The binder covers a pocket lined with histidines and arginines on a phosphoglycerate mutase family protein from Aerococcus, together with the helices and loops around its rim. All structures here are computed rather than measured, and every statement about binding is a prediction drawn from a modelled interface.

Target sequence: MDLYLARHGQSVRNVDGQFYGRLDPHLTPLGQRQAQTLGQTLSGKRIDRLVTSRMQRTQETAQIIADSLKTENDFQAFPWTREADLNERDLGVWEGKTAQEIEAMDPKTWWEYIDQPFLTTPAEAESYFAFRDRVLKALFRVFSSASDGGSYFLLGHHGWLRLLVSRLLNLDVKYFDCHFTQGKIYRYAIDQTLFLNRLIEAIEEGDEKCQNMVEI

Starting binder: MSKKEKKEKKREDVKRLLRIFEVLKNAPGMSIDEVLSKLSEEERDLLLKHFDVDLEALEKIVKGDKEALFELQNDMLRQLGVPSPDDFS

In silico complex, binder last:
């Protein structure tokens, strides 16, 4: 199966250098142009299903892509799956704050996160494990009925696109070494059976395996 | 170098980086020389030698290019292997 991966377009909170996941800003004018560029890149490609989170920033990006493609003579609407469990990680009290603001207000949690990012949970945030578990289960629901000849566009957030690549698509790449430039599409080809087997294994690993995802 | 020593060096580099970010945030309207004069020797070495940040990036930042600042900040955090504001967005 073919997987096309992209992030939502730029938001105002990206420009301001703020941590955010649960906060759901609109796209900037540049973010809207990035979505139009994604639409142009997808022009003439067969897409059997669009998969997004339920966040406004992914929905706005997806709508601009769809509107761009509607101006083409052969446009066919593709099925659109919206998964709330593919929403970005809730960062709790870090939401809407810069690194400088977080370090000043809660230096202990900030430095614990720097040292052990997968094992540190900001107050009111999701743990990384809870985030990982809901994402993997959502991906299983989406791809349990997929076909090897299928072509899927996954429009999402940096947190779970990194998990998808590093745990399921390219096991030689570490989580924090995966980078998705806004406005770009990344294509992967993988056997569906191999993908589902890795996904089942990742779900079964549970909390104990999260400690082995140590960043260097 | 031990794991403890690598961890302490990483924390010191992150502290210097956060100070650099504060200076760069206030850089619009300054010259590059003025920006660099506000940094300690260690902060300048981190910015210019370790991360090898070029003058073109700094020129954009002093001209008020917020996107150039955002990209530079995220790149420096990523090179340290530290979560950035862009990691969960």
């Amino acid at each position: 199966m073919d997987l096309y991966l992209a992030r939502h377009g730029q938001s105002v909170r990206n420009v301001d250098g703020q941590f955010y996941g649960r906060l759901d800003p609109h796209l900037t004018p540049l973010g809207q142009r990035q979505a139009q560029t994604l639409g142009q890149t997808l022009s003439g490609k067969r897409i059997d299903r669009l998969v997004t989170s339920r966040m406004q920033r992914t929905q706005e990006t997806a709508q601009i892509i769809a509107d761009s493609l509607k101006t083409e003579n052969d446009f066919q609407a593709f099925p659109w799956t919206r998964e709330a469990d593919l929403n970005e990680r809730d960062l709790g009290v870090w939401e809407g704050k810069t690194a400088q603001e977080i370090e000043a207000m809660d230096p202990k949690t900030w430095w614990e996160y720097i040292d052990q990012p997968f094992l540190t949970t900001p107050a009111e945030a999701e743990s990384y494990f809870a985030f990982r578990d809901r994402v993997l289960k959502a991906l299983f629901r989406v791809f349990s009925s997929a076909s090897d000849g299928g072509s899927y566009f996954l429009l999402g957030h940096h947190g779970w696109l990194r998990l998808l690549v590093s745990r399921l698509l390219n096991l030689d790449v570490k989580y924090f070494d995966c980078h998705f430039t806004q406005g770009k599409i990344y294509r992967y080809a993988i056997d569906q059976t191999l993908f589902l087997n890795r996904l089942i294994e990742a779900i079964e690993e549970g909390d104990e395996k999260c400690q082995n995802m140590v960043e260097i | 170098m031990s794991k403890k020593e690598k961890k302490e060096k990483k924390r010191e580099d992150v502290k210097r980086l956060l100070r650099i970010f504060e200076v760069l945030k206030n850089a619009p309207g300054m010259s590059i020389d003025e920006v660099l004069s506000k940094l300690s020797e260690e902060e300048r070495d981190l910015l210019l030698k370790h991360f090898d940040v070029d003058l073109e990036a700094l020129e954009k930042i002093v001209k008020g290019d917020k996107e150039a600042l955002f990209e530079l900040q995220n790149d420096m955090l990523r090179q340290l292997g530290v979560p950035s504001p862009d990691d969960f967005s």

In the starting design, the binder's helix 1 lies against target Trp111 and Asp115, and its helix 5 passes target Asn14 and Val15. Its tail loop enters the pocket, where binder Asp86 and Asp87 pair with target Arg7 and Arg162. Each mutant is compared with the parent, the best design up to that point.

## Mutant 1: P83W and P85S

The swaps P83W and P85S are predicted to diminish binding sharply. Both remove prolines from the binder's tail. Trp83 keeps the contacts with target Tyr113 and Phe176 and extends to Pro117, Phe118 and Tyr175. Ser85 stays against target Gln18 and Phe19 and hydrogen-bonds to the Gly17 backbone. Away from the tail, binder Phe21 loses target Gln100.

The added contacts do not explain the setback. Proline restricts the backbone, so the tail may have lost useful stiffness. The starting design remains the parent.

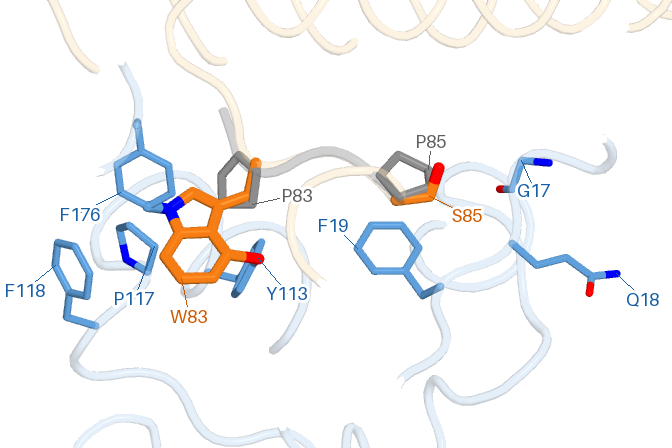
P83W and P85S near target Gly17, Phe19, Tyr113 and Phe176, with old side chains gray, new ones orange and target residues blue. Each close-up shows one of several predicted models, with close polar atoms joined by dashes; a bond that most other predictions lack is treated as absent in the text.

## Mutant 2: F70Y and S84G

With F70Y and S84G, the mutant comes out ahead in the prediction. On helix 5, Phe70 rests against target Asn14 and Gly17. Tyrosine keeps the ring, lies against Asn14 and Val15, and adds a hydrogen bond to Asn14, which suits this partly polar rim. Tail position 84 only grazes the target as either serine or glycine.

Elsewhere, binder Lys10 gains a hydrogen bond to the backbone of target Ile114, and binder Arg78 no longer sits near the like charge of target Arg162. Any of these changes could contribute. Both swaps are carried forward.

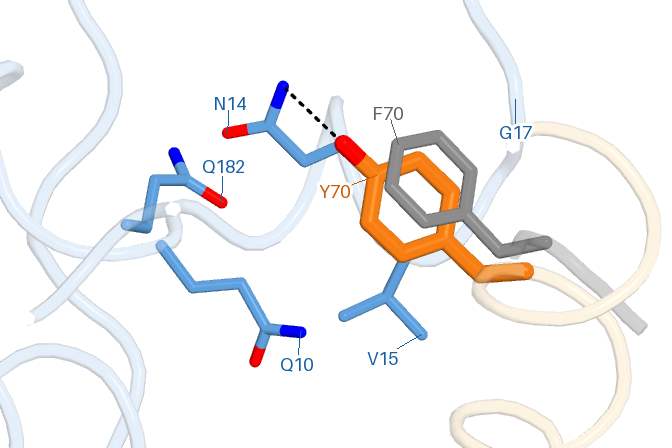
F70Y beside target Asn14, Val15 and Gly17.

## Mutant 3: E67L and P85W

For E67L with P85W, the predicted effect is negative. Leu67 on helix 5 meets target Leu30, as the glutamate does, and Trp85 lies on target Gly17 and Phe19, as the proline does. With the partners unchanged, the contacts offer no explanation. Losing the rigid Pro85 is again a possible cost, and the parent stays.

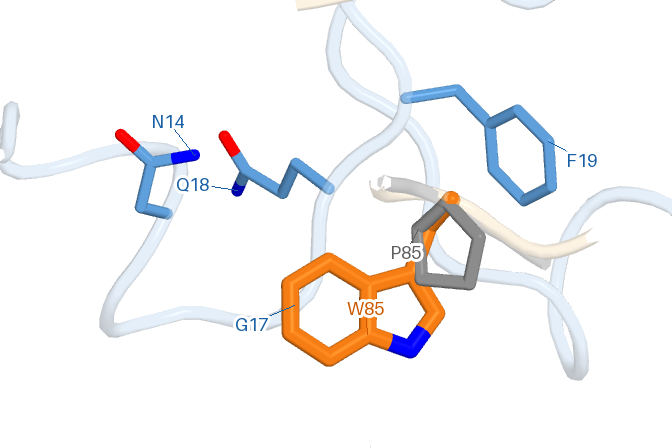
P85W beside target Gly17, Gln18 and Phe19.

## Mutant 4: Y70K and D86Y

Combining Y70K with D86Y puts the mutant far behind in the prediction. Neither new residue can be placed reliably, so we can only consider what is removed. Tyr70 takes with it a ring and a hydrogen bond at target Asn14. Asp86 takes the negative charge that pairs with target Arg7, along with a side chain that can hydrogen-bond to His158. Tyrosine is plausibly a poor substitute in a positive pocket, though the lysine may share the blame. Neither swap is kept.

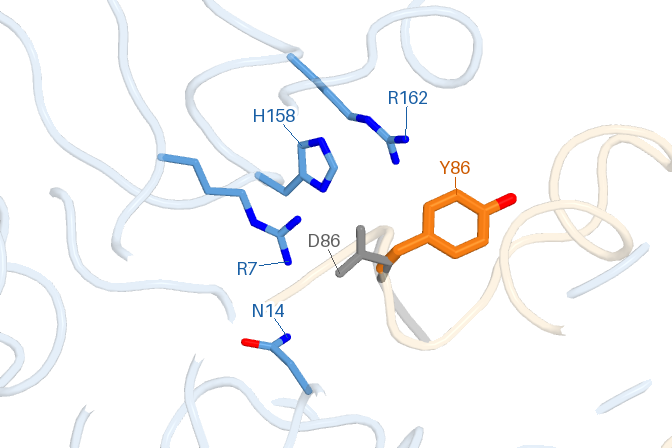
D86Y with target Arg7, Asn14, His158 and Arg162.

## Mutant 5: K15L and D87P

K15L and D87P together are predicted to diminish binding greatly. On helix 1, leucine rests on target Trp111 just as lysine does. In the tail, Asp87 forms a salt bridge with target Arg162, hydrogen-bonds to Tyr113 and touches Phe176. Pro87 instead leans on target Phe19 and reaches Arg162 only through a backbone hydrogen bond. Binder Lys10 also lets go of target Ile114.

The lost charge pair is the likeliest cause, since a backbone carbonyl offers arginine less than a carboxylate does. The parent is unchanged.

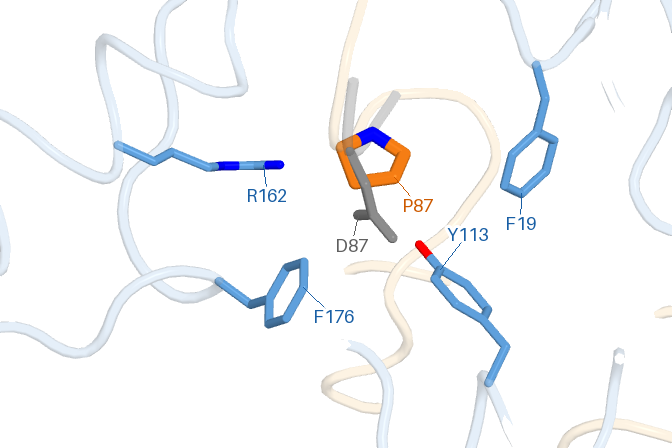
D87P among target Phe19, Tyr113, Arg162 and Phe176.

## Mutant 6: D86Y and S89M

The predicted effect of D86Y with S89M is strongly negative. Tyr86 keeps a backbone hydrogen bond to target His158 and touches Gly17, but the salt bridge to Arg7 is gone. At the binder's tip, Met89 still lies on target Tyr20, yet it has no hydroxyl to offer Arg7, and its backbone loses target His8 and His157.

Both mutants containing D86Y fare very badly in the prediction. That suggests the acid matters, although each carries a second swap. The parent stands.

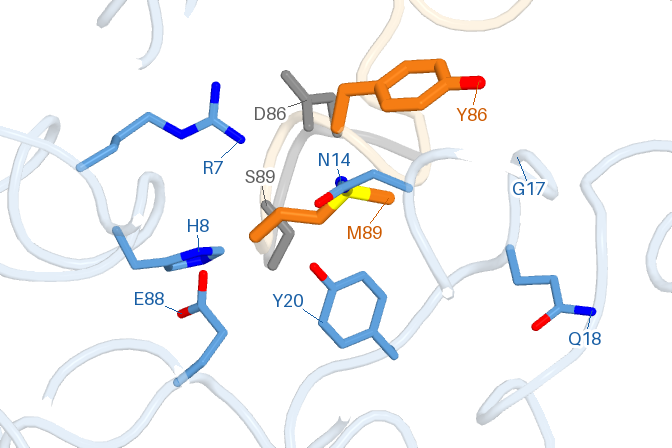
S89M and D86Y near target Arg7, His8, Gly17 and Tyr20.

## Mutant 7: K3E and S89N

Swapping in K3E and S89N leaves predicted binding about the same. Position 3, at the start of helix 1, has no lasting target contact with either charge. Asn89 preserves serine's hydrogen bond to target Arg7, its backbone bonds to His8, Glu88 and His157, and its contact with Tyr20. Its backbone also reaches target Arg57. A compact polar residue seems able to do serine's job, but with no gain, the parent is retained.

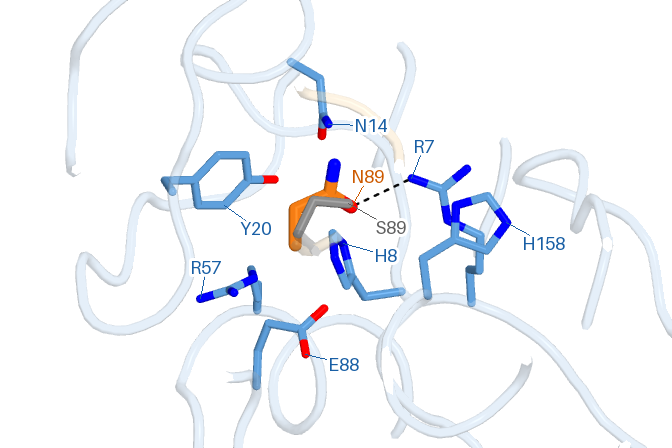
S89N among target Arg7, His8, Tyr20, Arg57 and Glu88.

## Mutant 8: R11E and Y70N

The mutant carrying R11E and Y70N comes out level in the prediction. Glu11 on helix 1 stays against target Trp111 but gives up arginine's salt bridge to Asp115. Asn70 touches target Val15 and hydrogen-bonds to the Asn14 backbone. The salt bridge from binder Lys66 to target Asp16 also disappears.

Unless the swaps offset each other, these rim salt bridges appear dispensable, and position 70 may manage without a ring if it keeps a hydrogen bond. Neither swap is adopted.

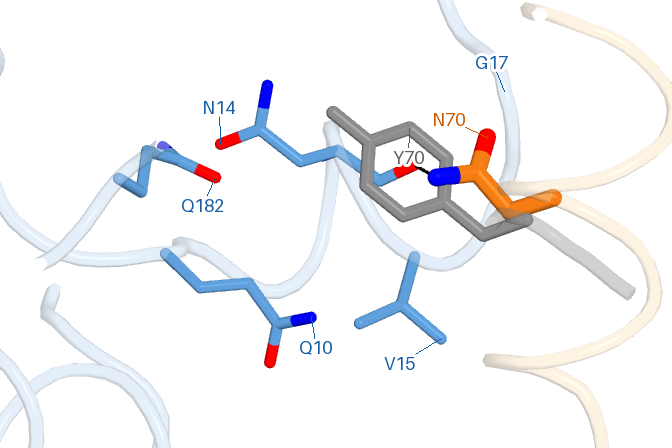
Y70N beside target Asn14, Val15 and Gly17.

## Mutant 9: R11M and E67K

R11M paired with E67K is predicted to diminish binding. Met11 keeps target Trp111 and loses the salt bridge to Asp115, while Lys67 only brushes Leu30. Binder Lys10 loses its hydrogen bond to target Ile114, binder Leu18 leaves target Gln100, and the Lys66 salt bridge breaks again.

Mutant 8 loses the same salt bridges with no net penalty, so the lysine at 67 or the looser hold of helix 1 is a better suspect. The parent carries on.

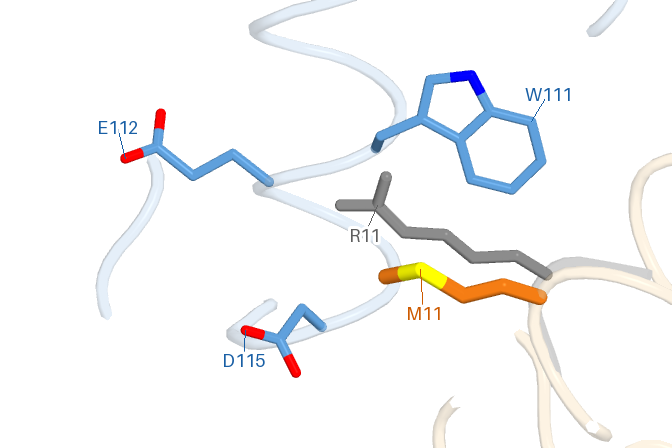
R11M beside target Trp111, Glu112 and Asp115.

## Mutant 10: V14A and E67N

Together, V14A and E67N are predicted to boost binding. Ala14 on helix 1 touches target Trp111 and Ile114, as the larger valine does. Asn67 keeps target Leu30 and gains a hydrogen bond to Gln10. An amide can both donate and accept hydrogen bonds, making it a natural partner for glutamine. This new bond is the most visible reason for the gain, though the pair does not isolate it. The mutant becomes the parent.

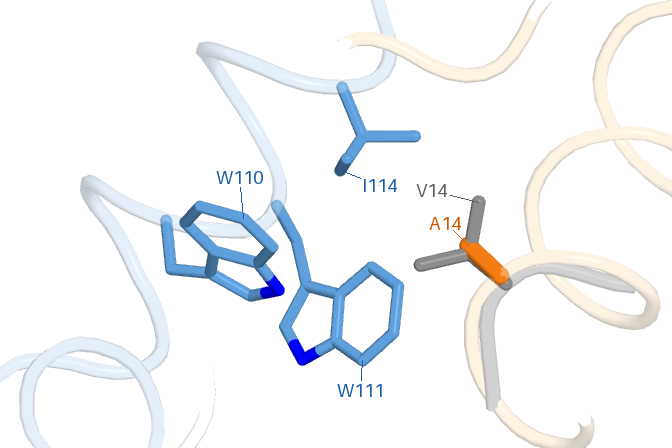
V14A against target Trp110, Trp111 and Ile114.

## Mutant 11: D54S and Q73R

The predicted effect of D54S with Q73R is positive. Position 54, in a binder loop, has no consistent contact before or after. On helix 5, Gln73 likewise has none, and Arg73 only skims the target from Asn14 to Gly17.

Such faint contacts explain little. The swaps make the binder more positive, which might suit the nearby target Asp16, but this is conjecture. Both pass into the new parent.

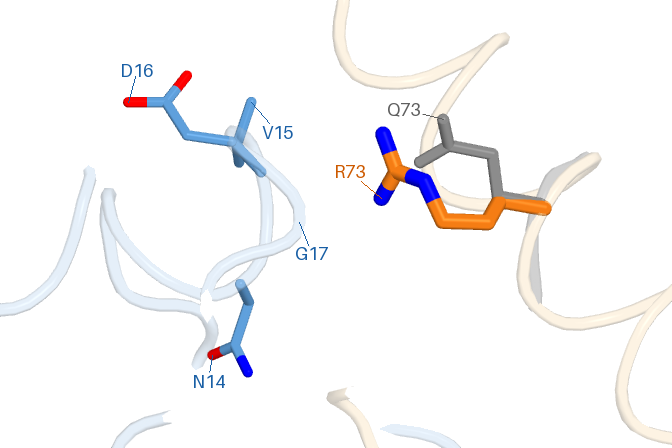
Q73R near target Asn14, Val15, Asp16 and Gly17.

## Mutant 12: A14V and F88Y

With A14V and F88Y, predicted binding hardly moves. The restored Val14 touches target Trp111 but not Ile114. In the tail, Phe88 nestles among target Glu88, Arg89, Leu91, Tyr128, Phe131 and Gly159. Tyr88 keeps most of these, trading the Tyr128 contact for a hydrogen bond to Arg89. This site seems to accept either ring, and the parent stays as it is.

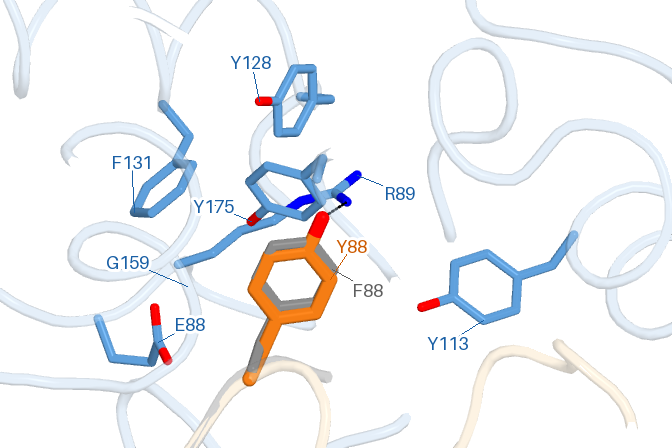
F88Y among target Glu88, Arg89, Tyr128, Phe131 and Gly159.

## Mutant 13: A14V and F21L

A14V combined with F21L comes out neither ahead nor behind in the prediction. Val14 again touches only target Trp111. Further along helix 1, Phe21 merely grazes target Gln100, so leucine gives up little by having no regular partner. In the tail, Asp86 exchanges a hydrogen bond to target His158 for one to Asn14.

Valine has now returned twice without a net cost, which points toward Asn67 as the source of mutant 10's gain. The parent is kept.

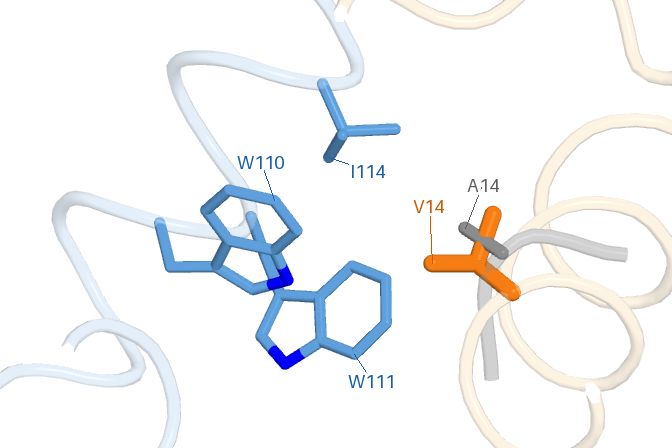
A14V against target Trp110, Trp111 and Ile114.

## Mutant 14: A14M and V82G

A14M and V82G leave the mutant behind in the prediction. Met14 adds target Trp110 to its contacts with Trp111 and Ile114, but binder Lys10 loses target Ile114 and binder Leu18 loses target Ala99. At the start of the tail, Val82 only skirts target Ile114, and Gly82 only skirts Phe176.

The long methionine may nudge helix 1 out of place, or glycine may loosen the tail. Both swaps are dropped.

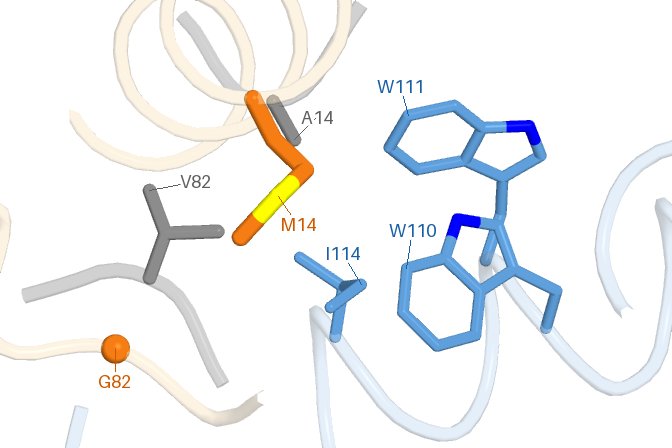
A14M and V82G with target Trp110, Trp111 and Ile114.

## Mutant 15: E22R and N67F

For E22R and N67F, the predicted effect is negative. Arg22 on helix 1 settles against target Gln100, which glutamate hardly reaches. Phe67 spreads over target Gln10, Val15 and Leu30 but cannot form asparagine's hydrogen bond to Gln10.

Leucine, lysine and phenylalanine at 67 all occur in mutants that fall behind, consistent with a preference for the amide, though none is tested alone. The parent holds.

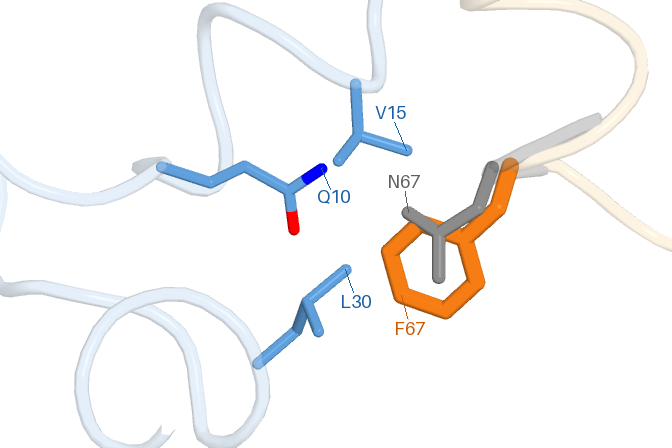
N67F beside target Gln10, Val15 and Leu30.

## Mutant 16: A14S and P83D

The pair A14S and P83D is predicted to diminish binding. Ser14 keeps target Trp111, Asp83 keeps Tyr113 and Pro117, and both lose Ile114. The salt bridge from binder Lys7 to target Asp115 goes too.

Each swap brings a polar group to a largely nonpolar patch, where shedding water is probably costly. As in mutant 1, the tail also loses the stiffness of Pro83. The parent is not replaced.

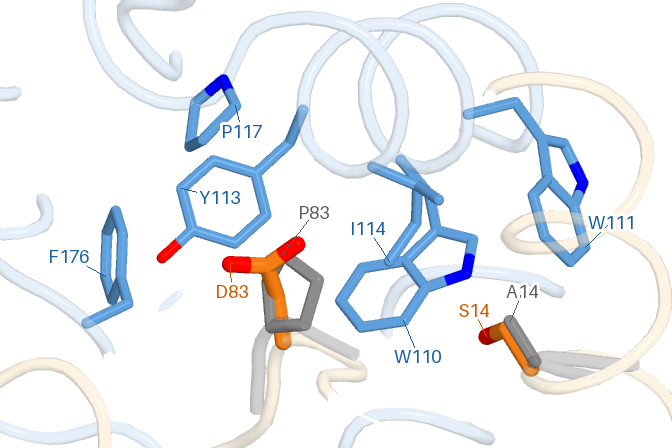
P83D and A14S near target Trp111, Tyr113, Ile114 and Pro117.

## Mutant 17: E43S and F88Y

E43S with F88Y has no clear predicted effect. Position 43 on helix 3 makes no sustained target contact in either form. Tyr88 again gains a hydrogen bond to target Arg89 and loses Tyr128. Since the other swap lies off the interface, this is better evidence that the two rings are interchangeable here. The parent remains.

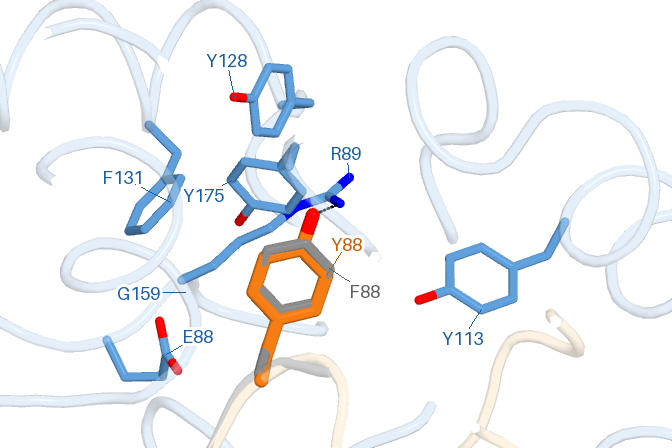
F88Y with target Arg89, Tyr128, Phe131 and Gly159.

## The final design

The best design is mutant 11, which carries V14A, D54S, E67N, Y70 from the F70Y swap, Q73R and S84G. It comes out far ahead of the start in the prediction, and its interface is modelled with confidence. In this final model, Tyr70 rests on target Asn14 and Val15 and hydrogen-bonds to Gln182.

Final binder: MSKKEKKEKKREDAKRLLRIFEVLKNAPGMSIDEVLSKLSEEERDLLLKHFDVSLEALEKIVKGDKNALYELRNDMLRQLGVPGPDDFS

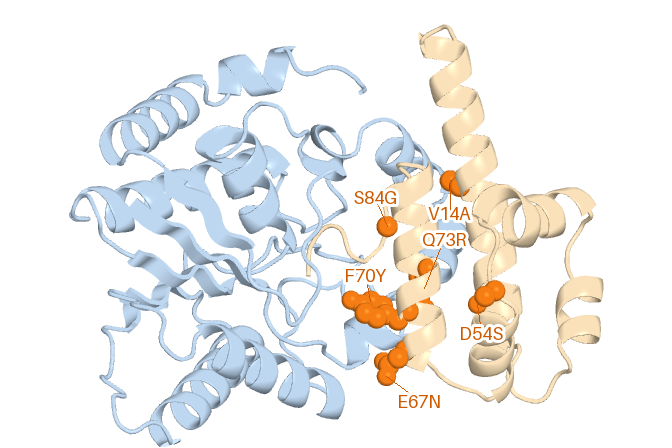
The final complex, with the target pale blue, the binder pale orange and side chains that differ from the start as orange spheres.

## What this target wants

Most swaps come in pairs that are never separated, so these preferences are inferences. In the pocket, the predictions favor aspartates at binder positions 86 and 87, facing target Arg7 and Arg162, followed by phenylalanine or tyrosine at 88 and serine or asparagine at 89. They also favor prolines at 83 and 85, leading into the pocket.

On the rim, the predictions favor hydrogen bonders on helix 5: asparagine at 67 for target Gln10, and tyrosine or perhaps asparagine at 70. Arg73 and Ser54 accompany a gain whose cause is unclear. Helix 1 does best with alanine or valine at 14, against target Trp111, and with Lys10 holding the backbone of target Ile114.

The changes to avoid are removing the tail's acids or prolines, putting a long or polar side chain at 14, and giving up the amide at 67. Extra bulk should be treated with caution, because several mutants that touch more of the target still fall behind in the prediction.